# Mutational analysis of a nanobody designed against Hfq

The target was the bacterial RNA chaperone Hfq.

Target sequence: MRPSLTDLKDQVSGPRGQQRKKPAPPEQTNAENFYYVKQMQARTPMVVVLQDGEQIRGVIEWYDKTCIKVHRQGEPNLLVYKPSIKYLYKENDQGEKA

Starting nanobody, numbered sequentially along the chain: EVQLVESGGGLVQAGGSLRLSCAASGRTNSIYAMGWFRQAPGKERTFVARIRWFDGSTYYADSVKGRFTISRDNAKNTVYLQMNSLKPEDTAIYYCAALATTGRGGPYDYWGQGTQVTVSS

Computed backbone of the complex, before any changes:
């Protein structure tokens, strides 16, 4: 897959075989990062569930490729590496029913 | 860890009021939310109200909305439950509970011993 408007400069050929086929469409959607941006902007209270069962409650401050930064009220902020995360979700406003 | 001590329970006539207090001590910087649960004789413990430390947000069970108010005093690490227009069905042991910013799951991480509230008709 190559952008059609950039065909005149789409890739500089190296010493070998850089004749290009149309590349396949990208498989990635950036949806994970968009999700983080949305929750950061809203200051959404999140629950981050780690692979070992630990749960971290806080607000995502920022993210990058390998980690997220979680602000916790009253305790040190945590840099959480994504491979340690099992899943995360928005805290439910219906509260902590017994 | 966090220790919770309830007070303010007692006997009151229907239509009356009580105010419960819950004092937290220990690692109180780790508290994410505090709340109240209640357990009537022979019944399961049920949610009453909670207040979130981060933003002061409150949430109430339908059975107590408009009658009960949860509040806090951050300087004293204390949560209050003001109970108005009490009914006999409000009779229960009231438990204070705290949810930590980091924990192992479950509904709440720390629990008090409870305080009895009895509403006579």
């Amino acid at each position: 897959m190559r952008p059609s408007l950039t065909d005149l400069k789409d890739q500089v050929s190296g010493p070998r075989g850089q004749q290009r086929k149309k590349p396949a469409p990208p498989e990635q959607t950036n949806a994970e990062n968009f999700y983080y941006v949305k929750q950061m902007q809203a200051r959404t209270p999140m629950v981050v569930v780690l692979q070992d069962g630990e749960q971290i409650r806080g607000v995502i401050e920022w993210y990058d490729k390998t980690c997220i930064k979680v602000h916790r009220q009253g305790e040190p902020n945590l840099l959480v590496y994504k491979p340690s995360i099992k899943y995360l979700y928005k805290e439910n406003d219906q509260g902590e029913k017994a | 860890e966090v220790q919770l001590v309830e007070s303010g329970g007692g006997l009151v006539q229907a239509g009356g009021s009580l105010r419960l207090s819950c004092a937290a001590s220990g690692r109180t910087n780790s508290i994410y939310a505090m709340g109240w649960f209640r357990q009537a004789p022979g019944k399961e413990r049920t949610f009453v109200a909670r207040i979130r430390w981060f933003d002061g947000s409150t949430y109430y069970a339908d059975s107590v909305k408009g009658r009960f108010t949860i509040s806090r005093d951050n300087a004293k690490n204390t949560v209050y439950l003001q109970m108005n227009s009490l009914k006999p069905e409000d009779t229960a042991i009231y438990y204070c509970a705290a949810l930590a910013t980091t924990g192992r799951g479950g509904p709440y991480d720390y629990w008090g011993q409870g305080t009895q509230v009895t509403v006579s008709s």

Every structure and every effect on binding described here was computed rather than measured.

## 1. Y108L

Y108L, in CDR3 of the nanobody, gave a predicted loss relative to the starting design. The tyrosine had packed against E96, in a loop near the C-terminus of Hfq, whereas the leucine variant could not be docked reliably. A flat ring may have covered the glutamate side chain better than a shorter, branched group could.

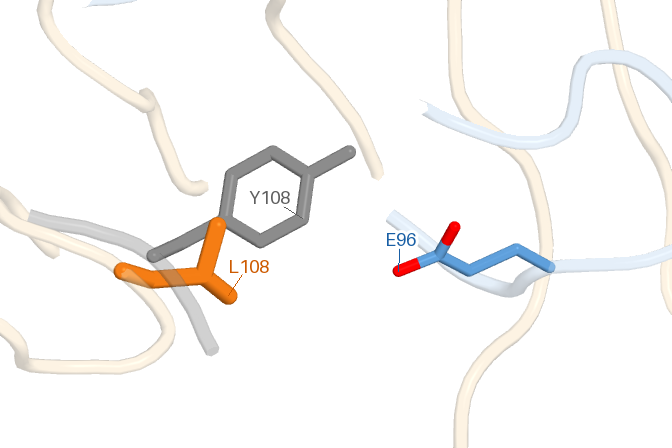
Y108L beside Hfq E96, with the old side chain in gray, the new one in orange and target residues in blue. Here and below, any dashes link polar atoms that lie close in one sampled model; the text follows the consensus of the predictions, so the two can differ.

## 2. Y108R

Arginine at the same position was computed to be strongly unfavorable. Although its charge could in principle have complemented Hfq E96, no dependable binding mode emerged. Both replacements suggested that the tyrosine's packing mattered more than charge, and the starting design was retained.

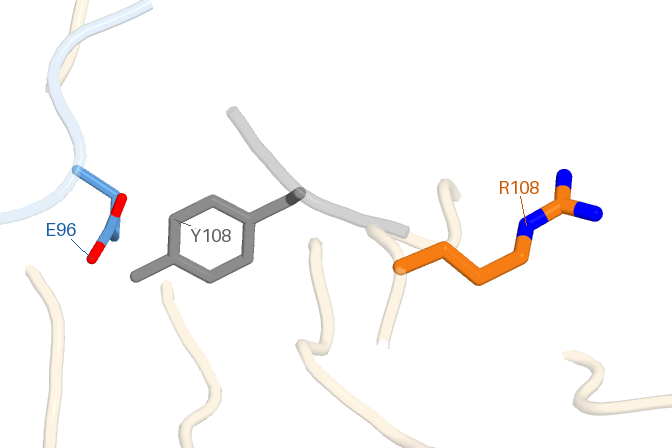
Y108R overlaid on the earlier design's pose, with Hfq E96.

## 3. T101H

The CDR3 mutation T101H produced a large predicted gain. The threonine had formed a backbone-to-backbone hydrogen bond with R57, on a strand of Hfq. Histidine kept this bond and also reached a neighboring target loop, packing against R72 and hydrogen-bonding to E75 and the backbone of Q73. Its ring offers both a flat surface and polar nitrogens, which probably suited this charged loop. The variant became the best design so far.

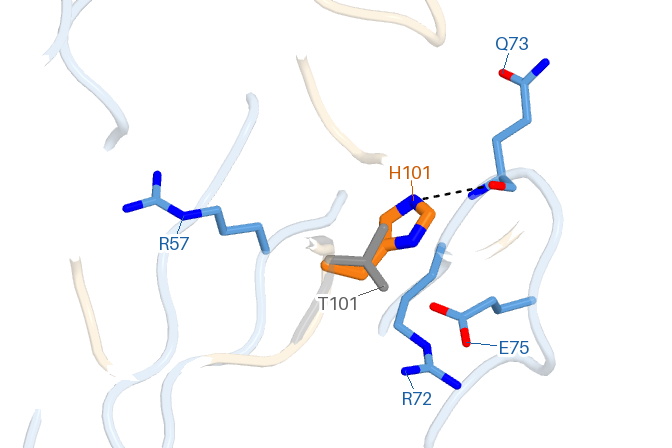
T101H with Hfq R57, R72, Q73 and E75.

## 4. Y32L

A large predicted loss followed Y32L, in CDR1. The tyrosine had lain against Hfq R57 and E91 and hydrogen-bonded to the latter, bridging the strand and a helix. With leucine, the complex could not be modelled with confidence. The loss of an aromatic face broad enough to span both target residues was a plausible cause.

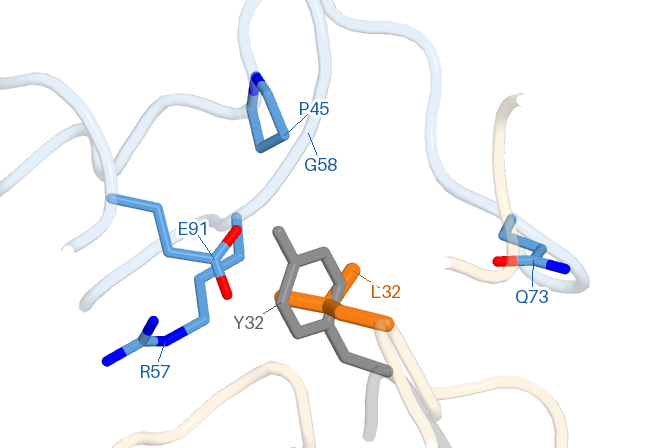
Y32L with Hfq P45, R57, G58, Q73 and E91.

## 5. R104T/P107E/Y108R

Together, the CDR3 mutations R104T/P107E/Y108R were computed to be highly unfavorable. Nanobody R104 had donated a hydrogen bond to the backbone of Hfq D52, while P107 and Y108 had only grazed the target's A98 and E96. No reliable pose showed what replaced these contacts. Y108R had already fared badly in the starting design, but the shorter threonine or the removal of a loop-stiffening proline could also have contributed.

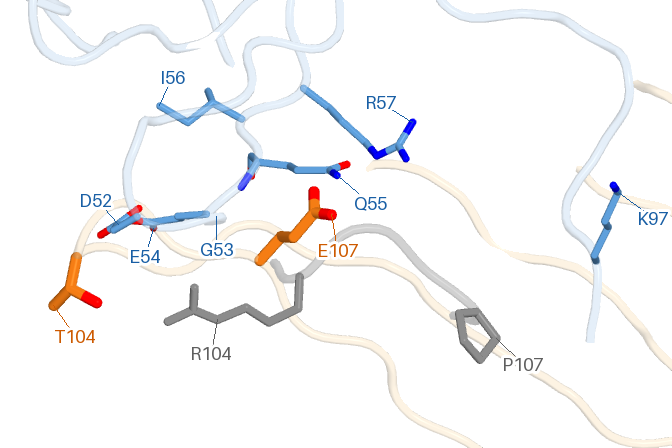
R104T and P107E overlaid on the earlier design's pose, with Hfq D52 through R57 and K97.

## 6. Y59E/H101S/T102V

The variant Y59E/H101S/T102V, spanning CDR2 and CDR3, showed a large predicted loss. Nanobody Y59 had made no stable contact, and glutamate placed a negative charge near Hfq E96, where repulsion would be expected. S101 kept the backbone bond to the target's R57 and hydrogen-bonded to R72 and E75, but lost the packing against R72 and the bond to Q73. V102 gave up threonine's hydrogen bond to Hfq R72 and packed against E54, I56 and R72. A new salt bridge from nanobody R50 to Hfq E91 evidently did not compensate, although the individual effects could not be separated.

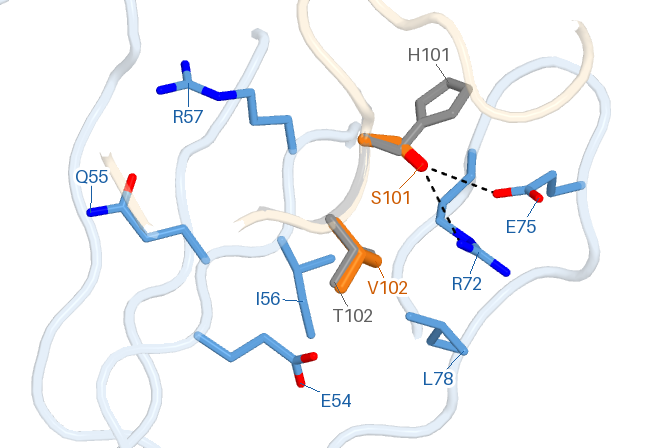
H101S and T102V with Hfq E54 through R57, R72, E75 and L78.

## 7. Y32E/F54L/Y59W

Y32E/F54L/Y59W was also computed to be strongly unfavorable, and its position on the target was uncertain. Glutamate replaced the CDR1 ring that had contacted Hfq R57 and E91, potentially bringing like charges together at E91. In CDR2, leucine replaced a phenylalanine that had covered the target's P45, V59 and Q73, and tryptophan added bulk at a position without a steady contact. Removing two packing rings was a likely, though unisolated, cause.

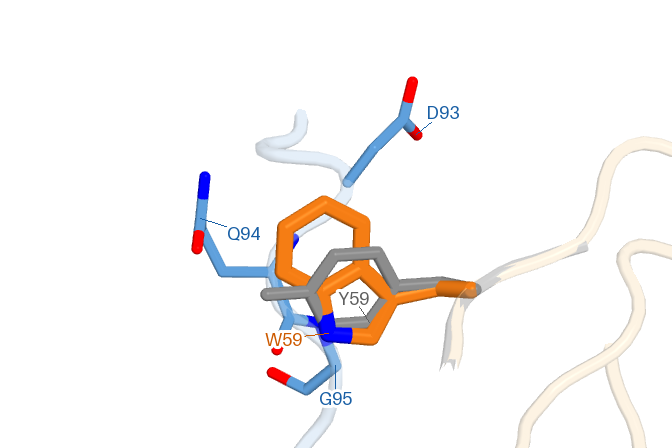
Y59W overlaid on the earlier design's pose, with Hfq D93, Q94 and G95.

## 8. R52Y

On its own, the CDR2 mutation R52Y gave a predicted loss. The arginine had packed against Hfq P45 and formed a salt bridge with E91. Tyrosine instead packed against E91 and hydrogen-bonded to the target's N92, as nanobody Y59 now also did. These neutral contacts apparently did not make up for the missing charge pair and P45 packing.

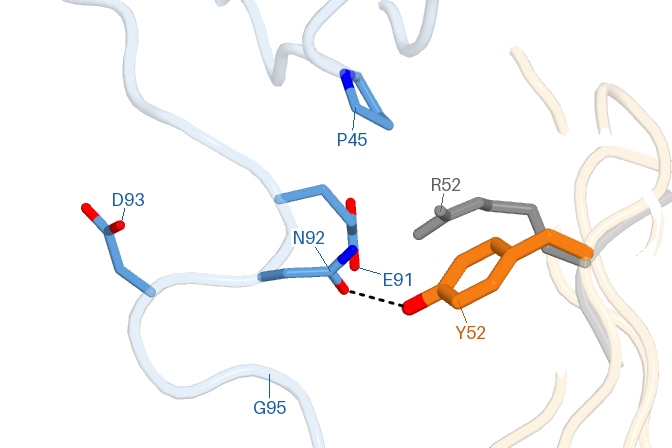
R52Y with Hfq P45, E91, N92, D93 and G95.

## 9. H101S

Tested alone, H101S incurred a large predicted loss. Serine preserved the backbone bond to Hfq R57 and a hydrogen bond to E75, but neither packed against R72 nor bonded to Q73. Framework residues F37 and W111 gained contacts with the target's K97 and A98 without rescuing the variant. As with the original threonine, a small hydroxyl-bearing side chain seemed unable to engage the loop as fully as histidine. This mutation may also have explained much of the loss in variant 6.

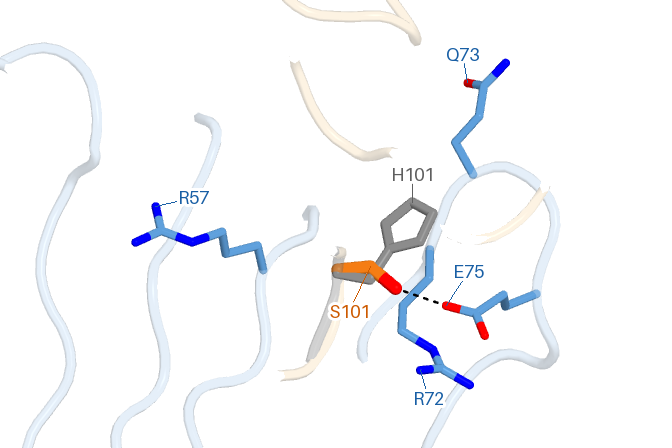
H101S with Hfq R57, R72, Q73 and E75.

## 10. Y32L/H101P/G103P

The combination Y32L/H101P/G103P was computed to be very unfavorable and yielded no trustworthy complex. Nanobody H101 and G103 had paired through their backbones with Hfq R57 and Q55. Proline lacks an amide hydrogen and restricts backbone geometry, so it would be expected to disrupt such pairing. However, Y32L had caused a large predicted loss by itself, leaving the prolines' share unknown.

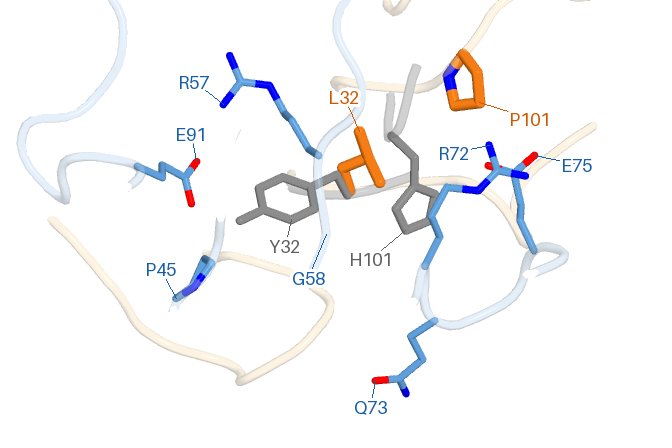
H101P and Y32L overlaid on the earlier design's pose, with Hfq residues including R57, R72, E75 and E91.

## 11. G103L

G103L, in CDR3, led to a large predicted loss. The glycine had formed a backbone hydrogen bond with Q55 on the Hfq strand, and the leucine variant had no well-defined pose. Glycine may have allowed a close approach or a backbone conformation that a bulky residue could not reproduce.

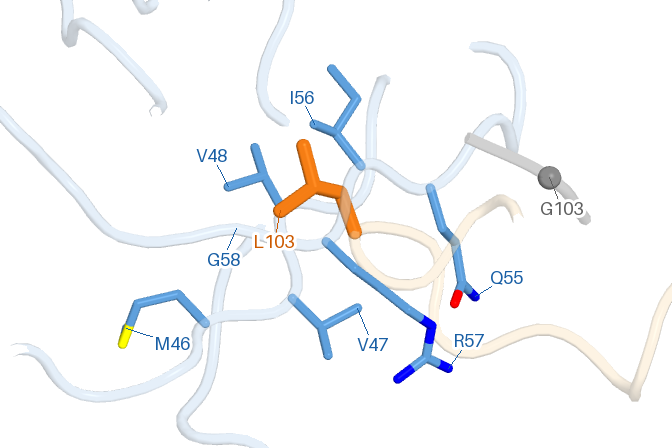
G103L overlaid on the earlier design's pose, with Hfq M46 through V48 and Q55 through G58.

## 12. G103K

Lysine at position 103 was likewise computed to be strongly unfavorable, and the backbone pairing with Hfq Q55 could no longer be modelled reliably. Because a flexible, charged side chain and a hydrophobic one both fared poorly, the constraint was probably one of space or backbone shape.

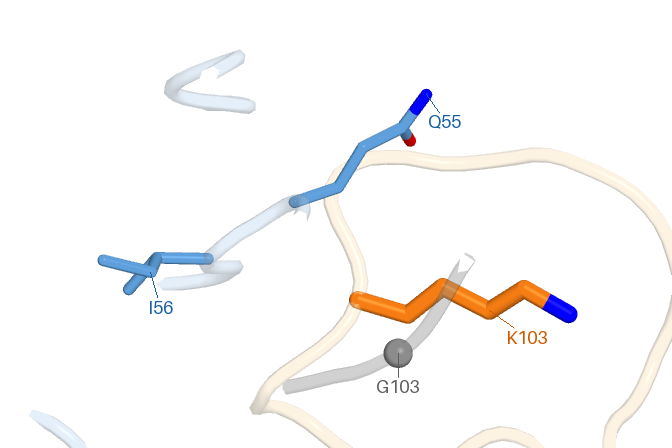
G103K overlaid on the earlier design's pose, with Hfq Q55 and I56.

## 13. Y59W/L99F/A100Q

For Y59W/L99F/A100Q, the result was a large predicted loss. In CDR3, L99 had packed against Hfq R57 and A100 had lightly brushed it, while Y59 in CDR2 had lacked a consistent partner. All three replacements were larger, and crowding around the target's R57 was conceivable. Without a credible pose, the contacts could not establish the cause.

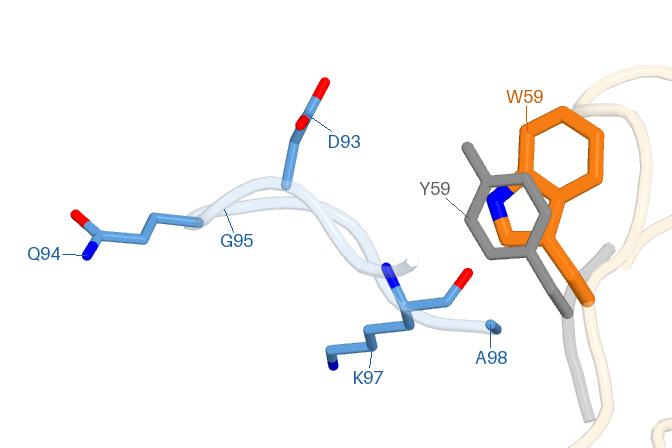
Y59W with Hfq D93, Q94, G95, K97 and A98.

## 14. Y32P/R52D/H101V

Y32P/R52D/H101V was computed to be highly unfavorable, and the variant could not be placed confidently on Hfq. Proline removed the ring that had contacted the target's R57 and E91. Aspartate reversed the charge of E91's salt-bridge partner, and valine could not supply histidine's side-chain hydrogen bonds to Hfq Q73 and E75. Any of these changes might have been sufficient.

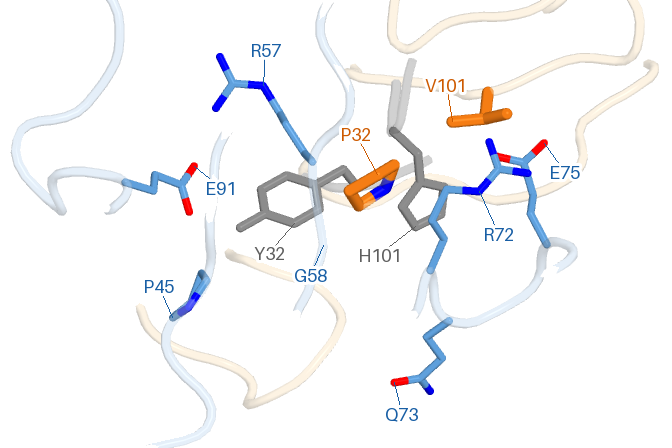
H101V and Y32P overlaid on the earlier design's pose, with Hfq residues including P45, R57, R72, E75 and E91.

## 15. R52K/F54P/G103T

A large predicted loss accompanied R52K/F54P/G103T, again without a dependable pose. Lysine preserved the positive charge that had paired with Hfq E91, but proline removed the ring covering the target's P45, V59 and Q73. Threonine added a branched side chain where glycine had paired with Hfq Q55. That mutation was suspect given variants 11 and 12, and the merits of lysine could not be judged.

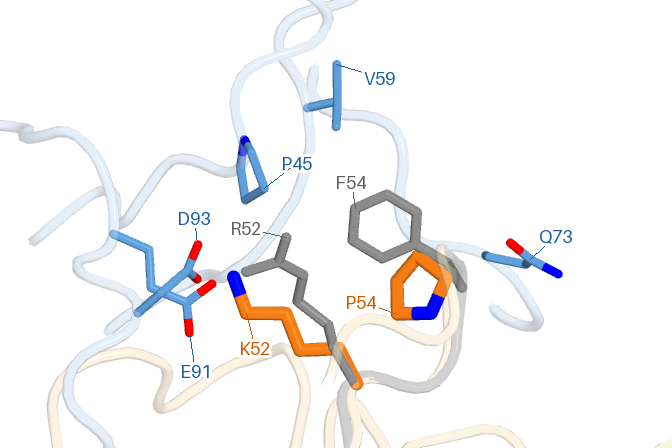
R52K and F54P overlaid on the earlier design's pose, with Hfq P45, V59, Q73, E91 and D93.

## 16. Y32F/R52Y/Y59H

Y32F/R52Y/Y59H gave a predicted gain over the T101H design and was carried forward. Nanobody F32 lost the hydrogen bond to Hfq E91 but kept its packing against R57 and E91 and extended it to P45 and G58, suggesting that the ring mattered more than the hydroxyl. Y52 packed against the target's P45 and E91 and hydrogen-bonded to E91. H59 packed against and hydrogen-bonded to Hfq N92, where tyrosine had made no lasting contact.

Elsewhere, nanobody R50 formed a salt bridge with Hfq E91 and a hydrogen bond to N92, and F37 packed against K97. Nanobody F54 lost its contact with the target's Q73, and T102 its hydrogen bond to R72. R52Y had been unfavorable alone and may have been tolerated here because R50 took over the charge pairing. No single mutation could be credited with the gain.

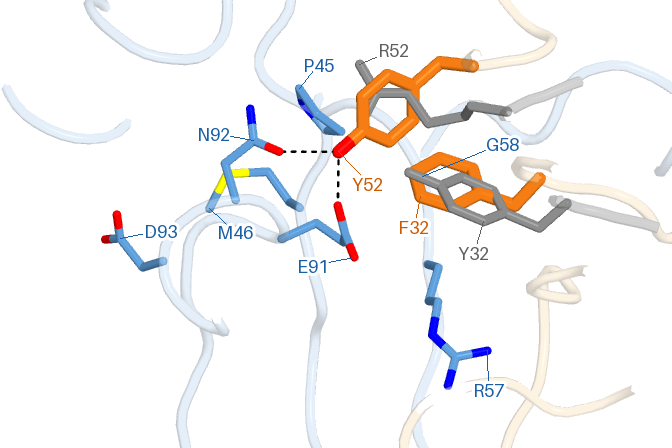
Y32F and R52Y with Hfq P45, M46, R57, G58, E91, N92 and D93.

## The final design and the preferences of Hfq

The best design overall carried Y32F/R52Y/Y59H/T101H. It showed a large predicted gain over the starting nanobody, and its interface was modelled with moderate confidence.

Final sequence: EVQLVESGGGLVQAGGSLRLSCAASGRTNSIFAMGWFRQAPGKERTFVARIYWFDGSTHYADSVKGRFTISRDNAKNTVYLQMNSLKPEDTAIYYCAALAHTGRGGPYDYWGQGTQVTVSS

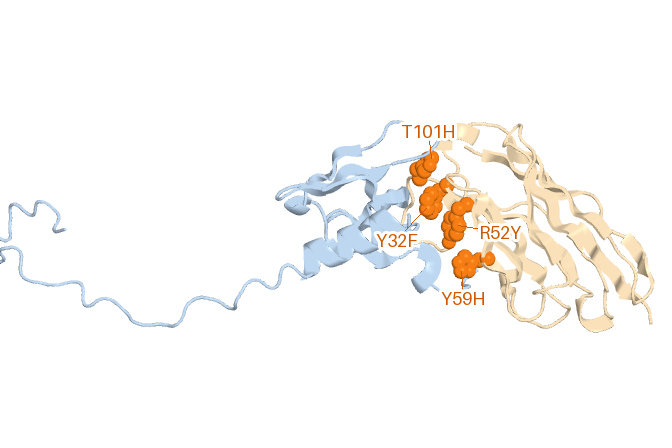
The final complex, with Hfq in pale blue, the nanobody in pale orange and side chains that differ from the start as orange spheres.

The predictions favored a CDR3 that paired with the Hfq strand, through the backbones of nanobody residues 101 and 103 and the target's R57 and Q55. Histidine at 101, which also engaged the target loop at R72, Q73 and E75, gave the clearest single improvement, and glycine was preferred at 103. Hfq R57 was further held by packing from nanobody L99, a hydrogen bond to the A100 backbone and a salt bridge with D109.

Around Hfq P45 and E91, the predictions favored aromatic rings at nanobody positions 32 and 54 and a positive partner for E91, supplied by R52 or, in the final design, R50. Tyrosine at 52 and histidine at 59, which contacted the target's E91 and N92, were supported only together with Y32F. Nanobody F37, R45, F47, P107 and W111 completed the interface by packing against Hfq E96 through A98.

The predictions argued against smaller residues at nanobody position 101, added bulk at 103, non-aromatic residues at 32, and leucine or arginine at 108. More tentatively, since these changes appeared only in combinations, they disfavored prolines in the strand-pairing segment and acidic side chains facing Hfq E91 or E96.